# An antibody Fv against a DUF4176 protein

The target is a DUF4176 domain-containing protein from Coriobacteriales, possibly just one domain of it. Its site combines the N-terminal loop with a nearby helical surface.

Target sequence: MITNLDWLPVGSVVGLEGGERPVMIAGVMVTDGETSQLWDYLGYPYPEGRQQAGDFFFNKPQINEIYHVGFMNSTACAFQAYVEDKTPEFEEDKAKHKGAK

Starting Fv: VH: DVQLQESGPSLVKPSQTLSLTCSVTGDSITSLGWSWIRKFPGNRLEYMGYVGTDKPSKYNPSLKSRISITRDTSKNQYYLDLNSVTTEDTATYYCANKSLSYWGQGTLVTVSA VL: DIVLTQSPATLSVTPGNSVSLSCRASQSVDMFLHWYQQKSHESPRLLIKYALARASGIPSRFSGSGSGTDFTLSINSVETEDFGMYFCQQARSFPATFGGGTKLEIK

Modelled complex:
């Protein structure tokens, strides 16, 4: 029952509200270096990957479709558990830095 | 430190609606998904559904249109309504967060004439 | 729905010995398989997340292994406090489903 309310692993491919193309998740719990805002995810266009024009920063509620759940090995499973453990601190920090929901 | 506690009647008559409340402390219900699970006699667990923050609630198809899960963010509570109960709905009912890492203590609801 | 089949239904063990509990899924759940312990009159306690990762505060004698459809919970040197019910739960597909449980009891 993995949904957009859960942390998705890096390598997941999602559809965003208002977007016309899939986005591949490339980072979790990220800071936009230009605005210093905190976001749930960094993503790139799928299937091209990172392009010169624009990283996608977005939060879980913006995901309206999950096309693929990323590959997980033992280190990814440990990281997933770590991310879940750090979520309360991250959400508190987002509220201070106006990370969009 | 998240804590959840179920409350509601322990006895419900057949054909009535079973209504339970989950009170959440130590976290806001507006930020996550929140679930109901029940455990039947004989140790069978059934995931009933969840309510999210900004999306419609989602329900186990086995319960079809009998179930409603709603929330009241001002009270930091969420609710289970199960309509048209039968004796087969006798179970211990748990509230939990969506990841099922925090559980309430459980409340036994008996459906009997 | 994804069916989780746990075996054995009951496992009798002398404290100090090690045991393995099996969970098999009717289709792949990738790594989205969690393990819970439930003692009499208590709520379930999360032991292992994502097949492999111990939850916070869980003793190192508990470990998980497997992926896809076949999963194992291992308890090395069982202690008297470990007796009770053990459930696997898949979180890959809605609705979440649980195995029928394995009762771990003193021999």
């Amino acid at each position: 029952m993995i949904t957009n309310l859960d942390w998705l692993p890096v390598g997941s491919v999602v559809g965003l509200e208002g977007g016309e193309r899939p986005v591949m998740i490339a980072g979790v719990m990220v800071t936009d270096g230009e605005t210093s805002q905190l976001w749930d995810y960094l993503g790139y266009p799928y299937p091209e990957g990172r392009q010169q024009a624009g990283d996608f920063f977005f939060n879980k509620p913006q995901i309206n479709e999950i096309y693929h759940v990323g590959f997980m090995n033992s280190t990814a499973c440990a990281f997933q558990a770590y991310v879940e453990d750090k979520t309360p601190e991250f959400e508190e920090d987002k509220a201070k830095h106006k990370g969009a929901k | 430190d998240v804590q959840l506690q179920e409350s509601g009647p322990s006895l419900v008559k057949p054909s009535q609606t079973l209504s339970l409340t989950c009170s959440v402390t130590g976290d806001s219900i507006t930020s996550l998904g929140w679930s109901w699970i029940r455990k039947f006699p004989g140790n069978r667990l059934e995931y009933m559904g969840y309510v999210g923050t900004d999306k419609p609630s989602k329900y186990n198809p086995s319960l079809k249109s009998r179930i409603s899960i709603t929330r009241d963010t001002s009270k930091n509570q969420y609710y289970l309504d199960l309509n048209s109960v039968t004796t087969e709905d006798t179970a211990t009912y748990y509230c939990a967060n969506k990841s099922l890492s925090y559980w309430g203590q459980g409340t036994l609801v008996t459906v009997s004439a | 729905d994804i069916v989780l089949t746990q075996s054995p239904a009951t496992l009798s063990v002398t404290p100090g010995n090690s045991v393995s509990l099996s969970c098999r899924a009717s289709q792949s759940v990738d790594m989205f398989l969690h393990w819970y312990q439930q003692k009499s009159h208590e709520s379930p306690r999360l032991l292992i997340k994502y097949a492999l990762a111990r939850a916070s505060g869980i003793p190192s004698r508990f470990s998980g292994s497997g992926s896809g459809t076949d999963f194992t919970l291992s308890i090395n040197s069982v202690e008297t406090e470990d007796f009770g019910m053990y459930f696997c739960q898949q979180a890959r597909s809605f609705p979440a489903t649980f195995g029928g449980g394995t009762k771990l009891e003193i021999k």

Numbering runs sequentially along each chain, without antibody numbering conventions. All structures and changes in binding are computed, and none is measured. Each variant is compared with the reference, the best design up to that point.

## CDR-H3 and CDR-L3 at the target's N-terminus

Heavy-chain S99->G with light-chain S93->V is predicted to make the Fv bind better. Position 99 has no steady contact either way. Light-chain S93 shares a backbone hydrogen bond with target M1, which valine only brushes, and heavy-chain K55 loses its salt bridge to target E17. These losses do not explain the gain, but the variant becomes the reference.

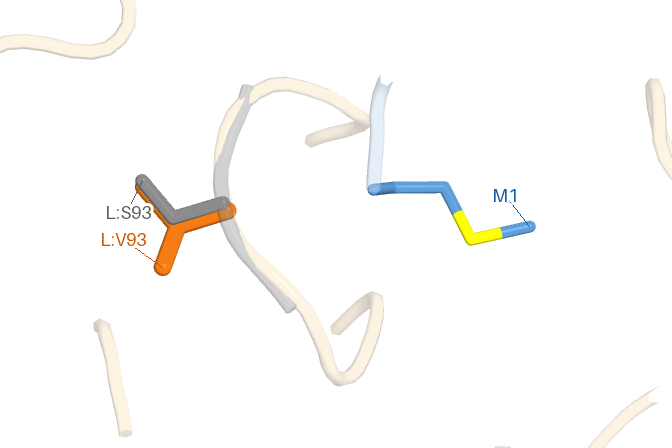
Light-chain S93->V beside target M1, with the old side chain gray, the new one orange and the target's residues blue. Here and below, any dashes link polar atoms that lie close in one sampled model; the text follows the consensus of the predictions, so the two can differ.

With heavy-chain K98->L and light-chain A91->G, predicted binding moves upward. The lysine hydrogen-bonds to target M1 and T3 and forms a salt bridge with D6; leucine instead packs against target N4 and L5, its backbone bonding to N4. Position 91 gives up its backbone bonds to target M1 and I2. The Fv shifts, bringing heavy-chain T30, L32 and Y47 onto target E91, D6 and N4, respectively. This new seating may outweigh the lost salt bridge, and both mutations are carried forward.

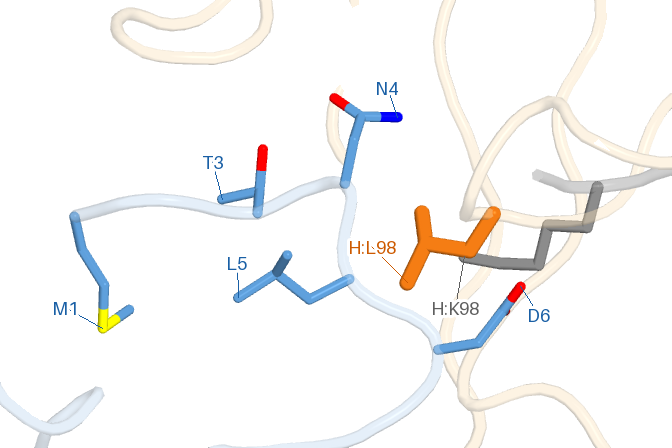
Heavy-chain K98->L with target M1, T3, N4, L5 and D6.

## CDR-H1 and the light-chain loops

For heavy-chain S31->R with light-chain Y50->T, predicted affinity is severely compromised, and no reliable complex emerges. In the reference, S31 hydrogen-bonds to target D6, while Y50 lies against target L5, C77, Q80, A81 and E84 and hydrogen-bonds to E84. Threonine is probably too short to cover that surface, though arginine may also crowd its neighbours.

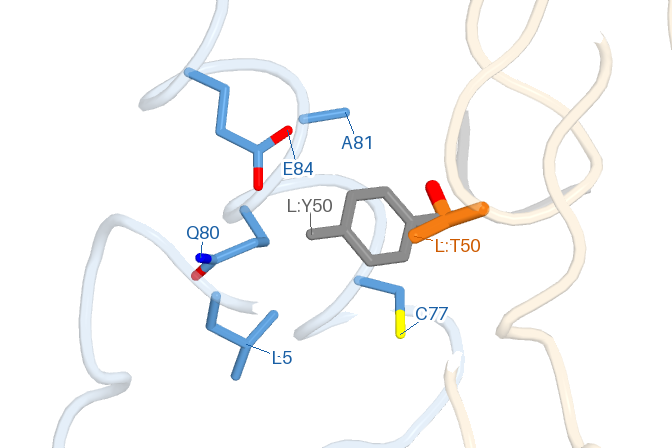
Light-chain Y50->T laid onto the earlier pose, with target L5, C77, Q80, A81 and E84.

Heavy-chain I29->S with light-chain V93->E makes the modelled binding better. Neither old side chain has a steady contact. Serine now grazes target P61, and glutamate grazes target M1 and T3. Replacing hydrophobic groups with polar ones may suit the interface rim, although such light contacts prove little. This variant is the new reference.

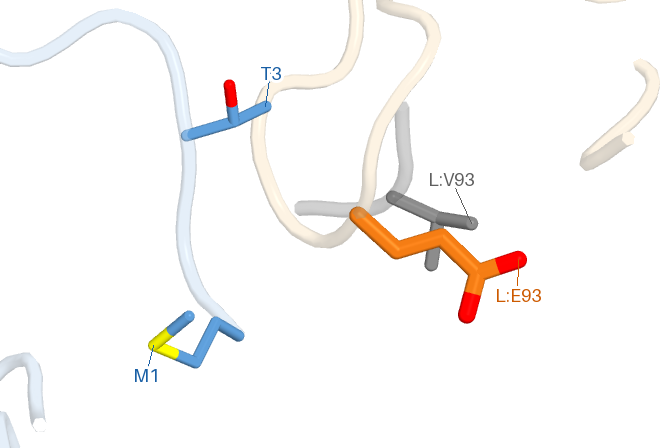
Light-chain V93->E with target M1 and T3.

Heavy-chain T30->V with light-chain S56->G leaves predicted binding about level. Valine, similar to threonine in shape, keeps the backbone hydrogen bond to target K60 and packs against target T87 instead of E91. Position 56 skims target D85 either way. The threonine hydroxyl appears dispensable, and the reference stands.

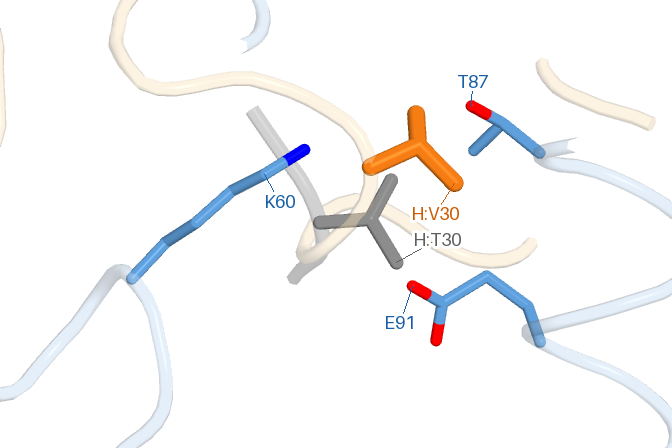
Heavy-chain T30->V with target K60, T87 and E91.

## The CDR3 loops and their neighbours

Expected affinity falls sharply with light-chain R92->Y and F94->Q, and the model cannot place the Fv with confidence. R92 has only glancing contact with target M1 and I2, whereas F94 packs against target T3. Losing that aromatic surface is a plausible cause, but the two mutations cannot be separated.

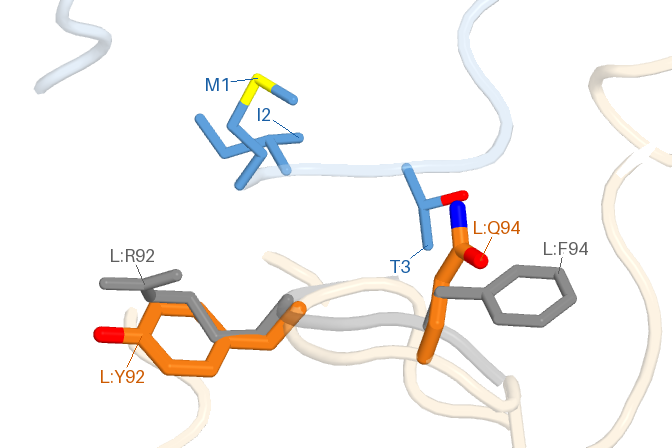
Light-chain F94->Q and R92->Y laid onto the earlier pose, with target M1, I2 and T3.

Heavy-chain G99->N with S101->L is predicted to make the Fv bind far worse, with no dependable pose. In the reference, the G99 backbone hydrogen-bonds to target D6, and S101 just reaches the same residue. A side chain at 99 may obstruct that close approach, and leucine offers little to a carboxylate.

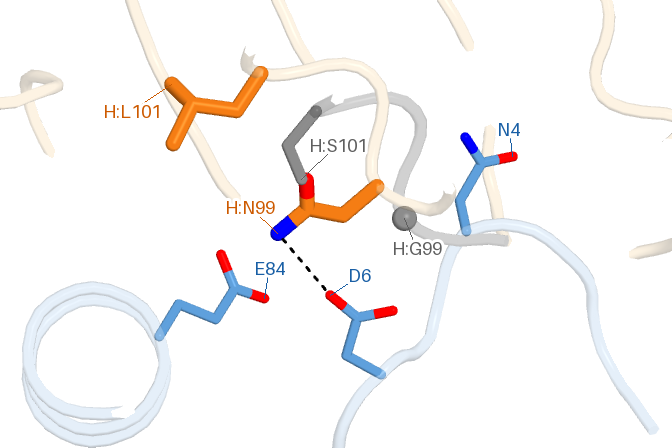
Heavy-chain G99->N and S101->L with target N4, D6 and E84.

For heavy-chain L100->I with light-chain F32->Y, the predicted direction is steeply downward. Position 100 loses its faint contact with target N4. Tyrosine keeps the phenylalanine's packing on target I2 and M72 but trades C77 for V69. The Fv shifts, pulling heavy-chain T30 off target K60 and heavy-chain L32 off target D6 and W7. The added hydroxyl may fit this hydrophobic patch poorly, or the branched isoleucine may disturb CDR-H3.

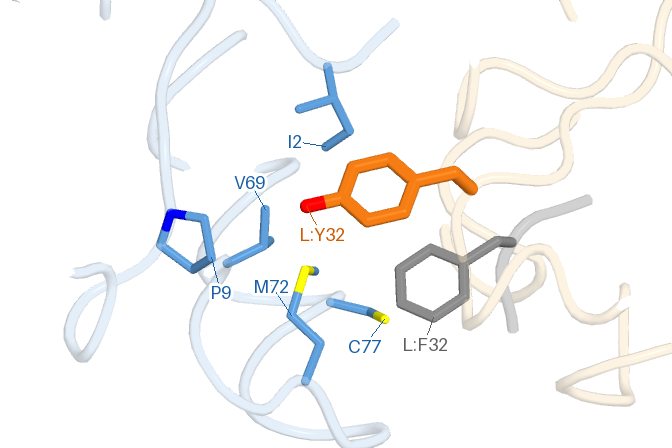
Light-chain F32->Y with target I2, P9, V69, M72 and C77.

Heavy-chain S35->E with light-chain Y50->S badly compromises computed affinity and yields no convincing complex. Serine cannot replace the tyrosine ring along the target helix. Glutamate, meanwhile, adds bulk and charge where S35 only just meets target N4, so either could be responsible.

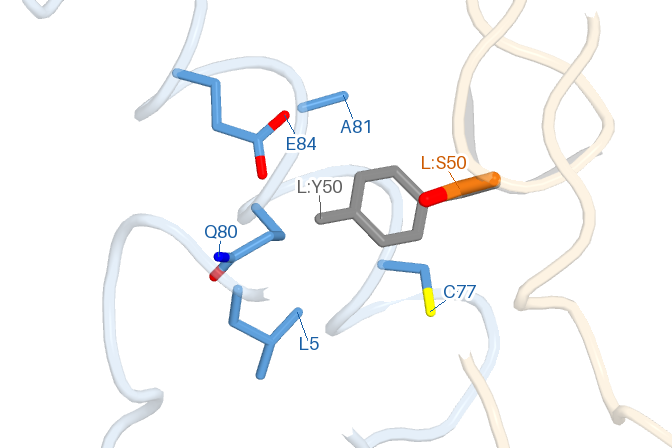
Light-chain Y50->S laid onto the earlier pose, with target L5, C77, Q80, A81 and E84.

Heavy-chain D54->G with L98->I is expected to make the Fv bind much as before. Glycine gives up the aspartate's packing against target E65 and I66 and lightly meets target I63 and N64. Isoleucine preserves the backbone bond to target N4 while its packing moves from N4 to D6. Either aliphatic side chain seems to serve at 98, and the reference is unchanged.

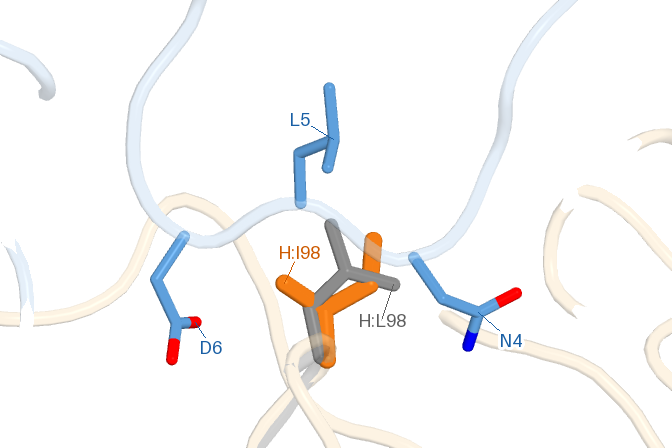
Heavy-chain L98->I with target N4, L5 and D6.

## The heavy-chain loops and the light-chain contacts opposite

With heavy-chain T30->S and light-chain G91->A, predicted binding drops a long way. Serine packs against target T87 but lacks the backbone bond to target K60. The backbone bond from position 91 slips from target T3 to N4, and as the Fv moves, heavy-chain L32 leaves target W7 and L8. The restored methyl at 91 may displace the target's loop, or position 30 may need the branching that threonine and valine share.

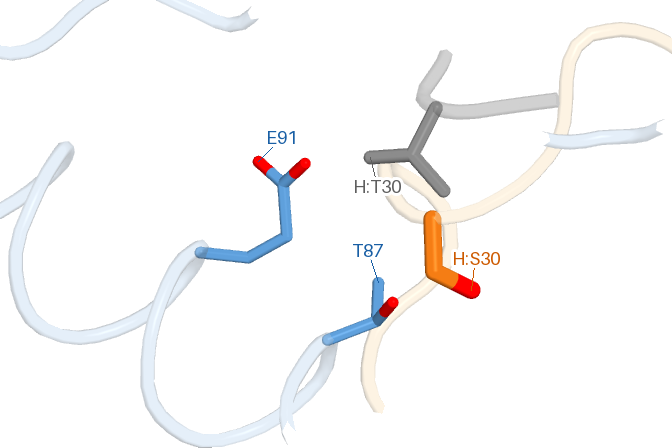
Heavy-chain T30->S with target T87 and E91.

Modelled affinity for heavy-chain T30->E with light-chain Y50->N is much reduced, and the pose is unresolved. Asparagine can hydrogen-bond but lacks the broad face that tyrosine lays against the target helix. Glutamate at 30 would also sit near target E91, where like charges could repel.

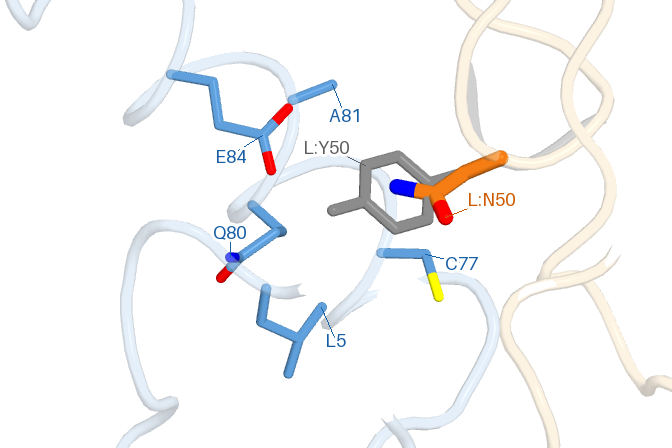
Light-chain Y50->N laid onto the earlier pose, with target L5, C77, Q80, A81 and E84.

Heavy-chain S31->H with G99->L makes predicted binding far worse. Histidine loses the serine's light contact with target D6 and K60. Leucine packs against target E84 in place of the glycine's backbone bond to D6, and the shifted Fv loses heavy-chain T30's hold on target K60 and E91. As with asparagine, position 99 may have no room for a larger residue in the reference pose.

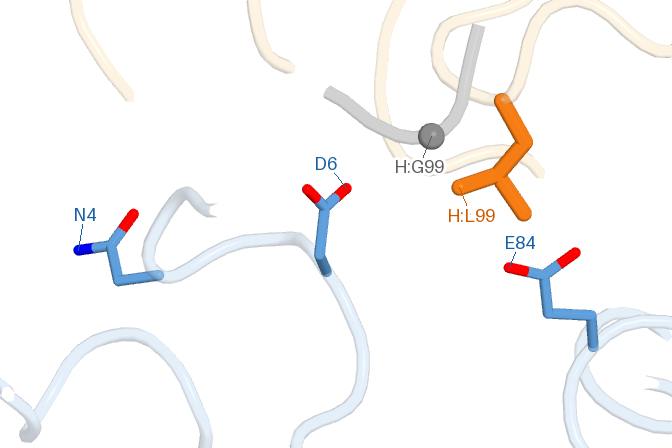
Heavy-chain G99->L with target N4, D6 and E84.

Heavy-chain D54->K with light-chain E93->K sends computed binding sharply downward. The aspartate's packing on target E65 and I66 disappears, as does the glutamate's slight contact with target M1 and T3, and neither lysine finds a steady partner. Since glycine is tolerated at 54, lost packing there seems an incomplete explanation; the charge reversals may matter.

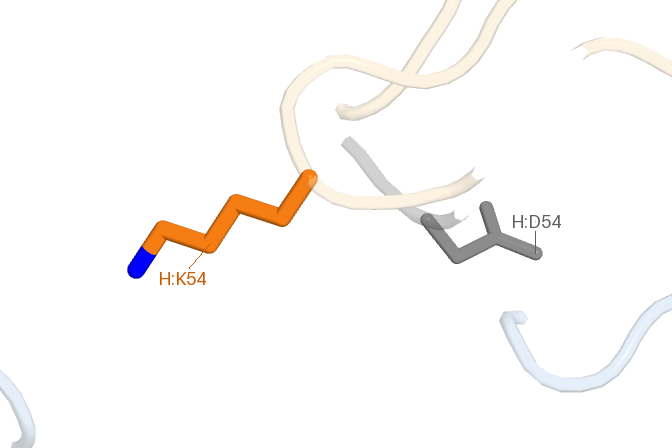
Heavy-chain D54->K, with the old binder laid onto the new pose and no target residue close enough to draw.

For heavy-chain S31->A with L98->Y, predicted affinity is heavily compromised. Alanine makes no steady contact. Tyrosine packs against target N4 and L5 and hydrogen-bonds to D6, but the backbone bond to N4 is gone. Both leucine and isoleucine make that bond, so it may count for more than extra side-chain contact, although the lost serine could contribute.

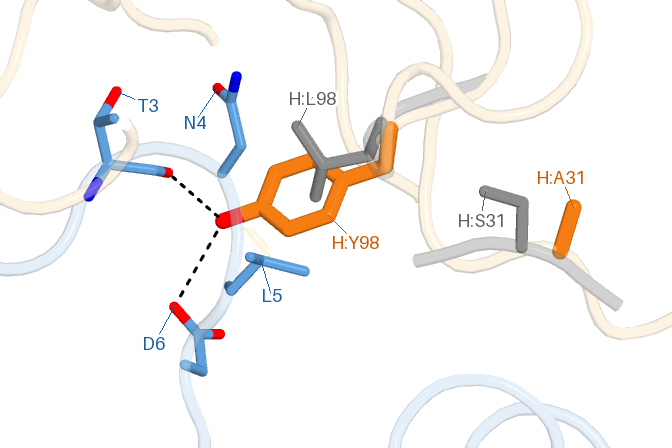
Heavy-chain L98->Y and S31->A, with the old binder laid onto the new pose, beside target T3, N4, L5 and D6.

Heavy-chain D54->S with light-chain E93->P is predicted to make the Fv bind much worse, leaving no trustworthy pose. Serine shortens the side chain that rests on target E65 and I66, but glycine does so too without harm. Proline is the likelier cause, since it constrains the backbone between light-chain G91 and F94, which both engage target T3.

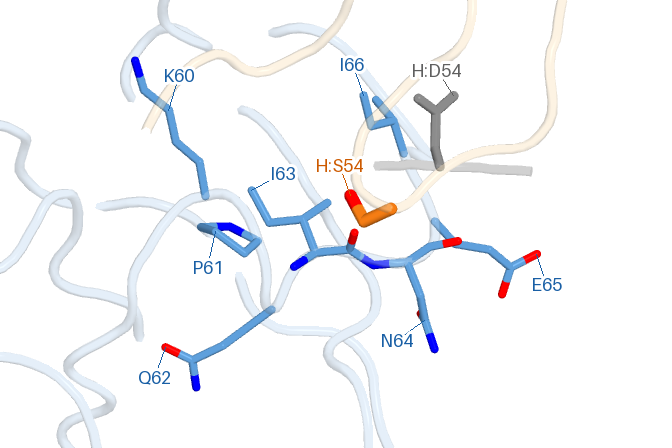
Heavy-chain D54->S laid onto the earlier pose, with target K60 through I66.

With heavy-chain S35->K and light-chain Y50->H, expected binding falls steeply and the model settles on no clear complex. Histidine is aromatic but smaller and more polar than tyrosine, and may not both cover target L5 and reach target E84. Lysine, like glutamate, may be too large for the serine's place near target N4.

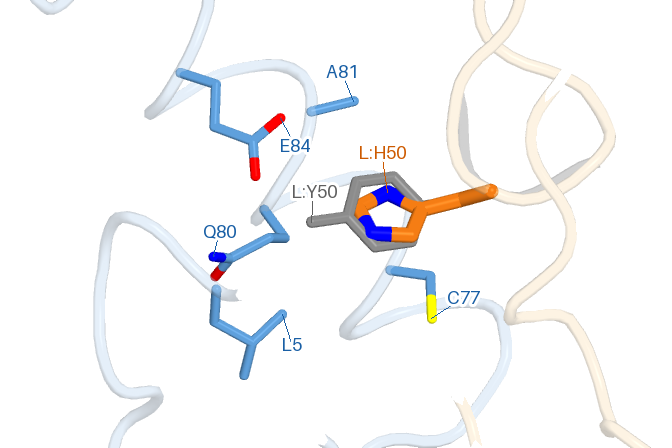
Light-chain Y50->H laid onto the earlier pose, with target L5, C77, Q80, A81 and E84.

Predicted affinity for heavy-chain L32->Y with light-chain G91->S is far lower. Leucine packs against target D6, W7, L8 and K60, whereas tyrosine leaves the N-terminal loop to hydrogen-bond with target K60 and E91. Serine at 91 loses the backbone bond to target T3. The Fv shifts, and heavy-chain T30 and Y47 lose their bonds to target K60 and N4. The new polar contacts apparently do not compensate.

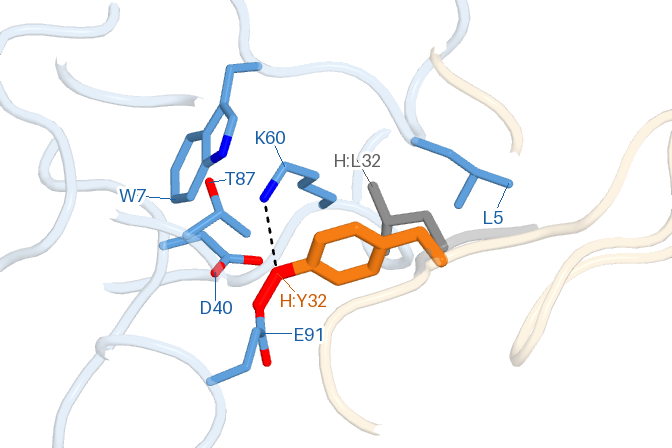
Heavy-chain L32->Y, with the old binder laid onto the new pose, beside target L5, W7, D40, K60, T87 and E91.

## The whole interface

The best design is the standing reference, which carries heavy-chain I29->S, K98->L and S99->G, and light-chain A91->G and S93->E (by way of valine). It is predicted to bind far better than the starting Fv, with a confidently modelled interface.

Final Fv: VH: DVQLQESGPSLVKPSQTLSLTCSVTGDSSTSLGWSWIRKFPGNRLEYMGYVGTDKPSKYNPSLKSRISITRDTSKNQYYLDLNSVTTEDTATYYCANLGLSYWGQGTLVTVSA VL: DIVLTQSPATLSVTPGNSVSLSCRASQSVDMFLHWYQQKSHESPRLLIKYALARASGIPSRFSGSGSGTDFTLSINSVETEDFGMYFCQQGREFPATFGGGTKLEIK

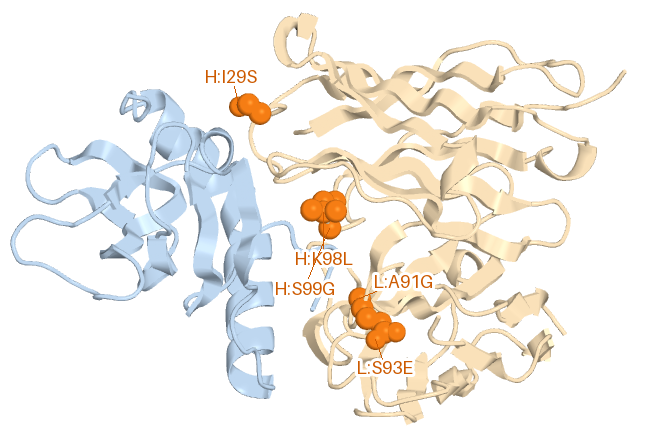
The final complex, with the target pale blue, the binder pale orange and side chains that differ from the start as orange spheres.

Every variant carries paired mutations, so preferences at single positions remain inferences. The predictions favor holding the target's N-terminal loop through backbone hydrogen bonds: light-chain G91 to target T3, heavy-chain L98 to target N4, and heavy-chain G99 to target D6. That suggests glycine at 91 and 99, and leucine or isoleucine at 98. Heavy-chain Y47 and N97 add bonds to target N4 and D6, while heavy-chain L32 and light-chain F94 supply nonpolar packing.

On the helical side, the predictions favor tyrosine at light-chain 50, with light-chain K49 paired to target E84 and phenylalanine at light-chain 32 against target I2, M72 and C77. Near target K60, they favor threonine or valine at heavy-chain 30 and serine at 31. They disfavor smaller residues at light-chain 50, long charged ones at heavy-chain 35, lysine or proline at light-chain 93, and added bulk wherever the binder's backbone meets the target's N-terminal loop.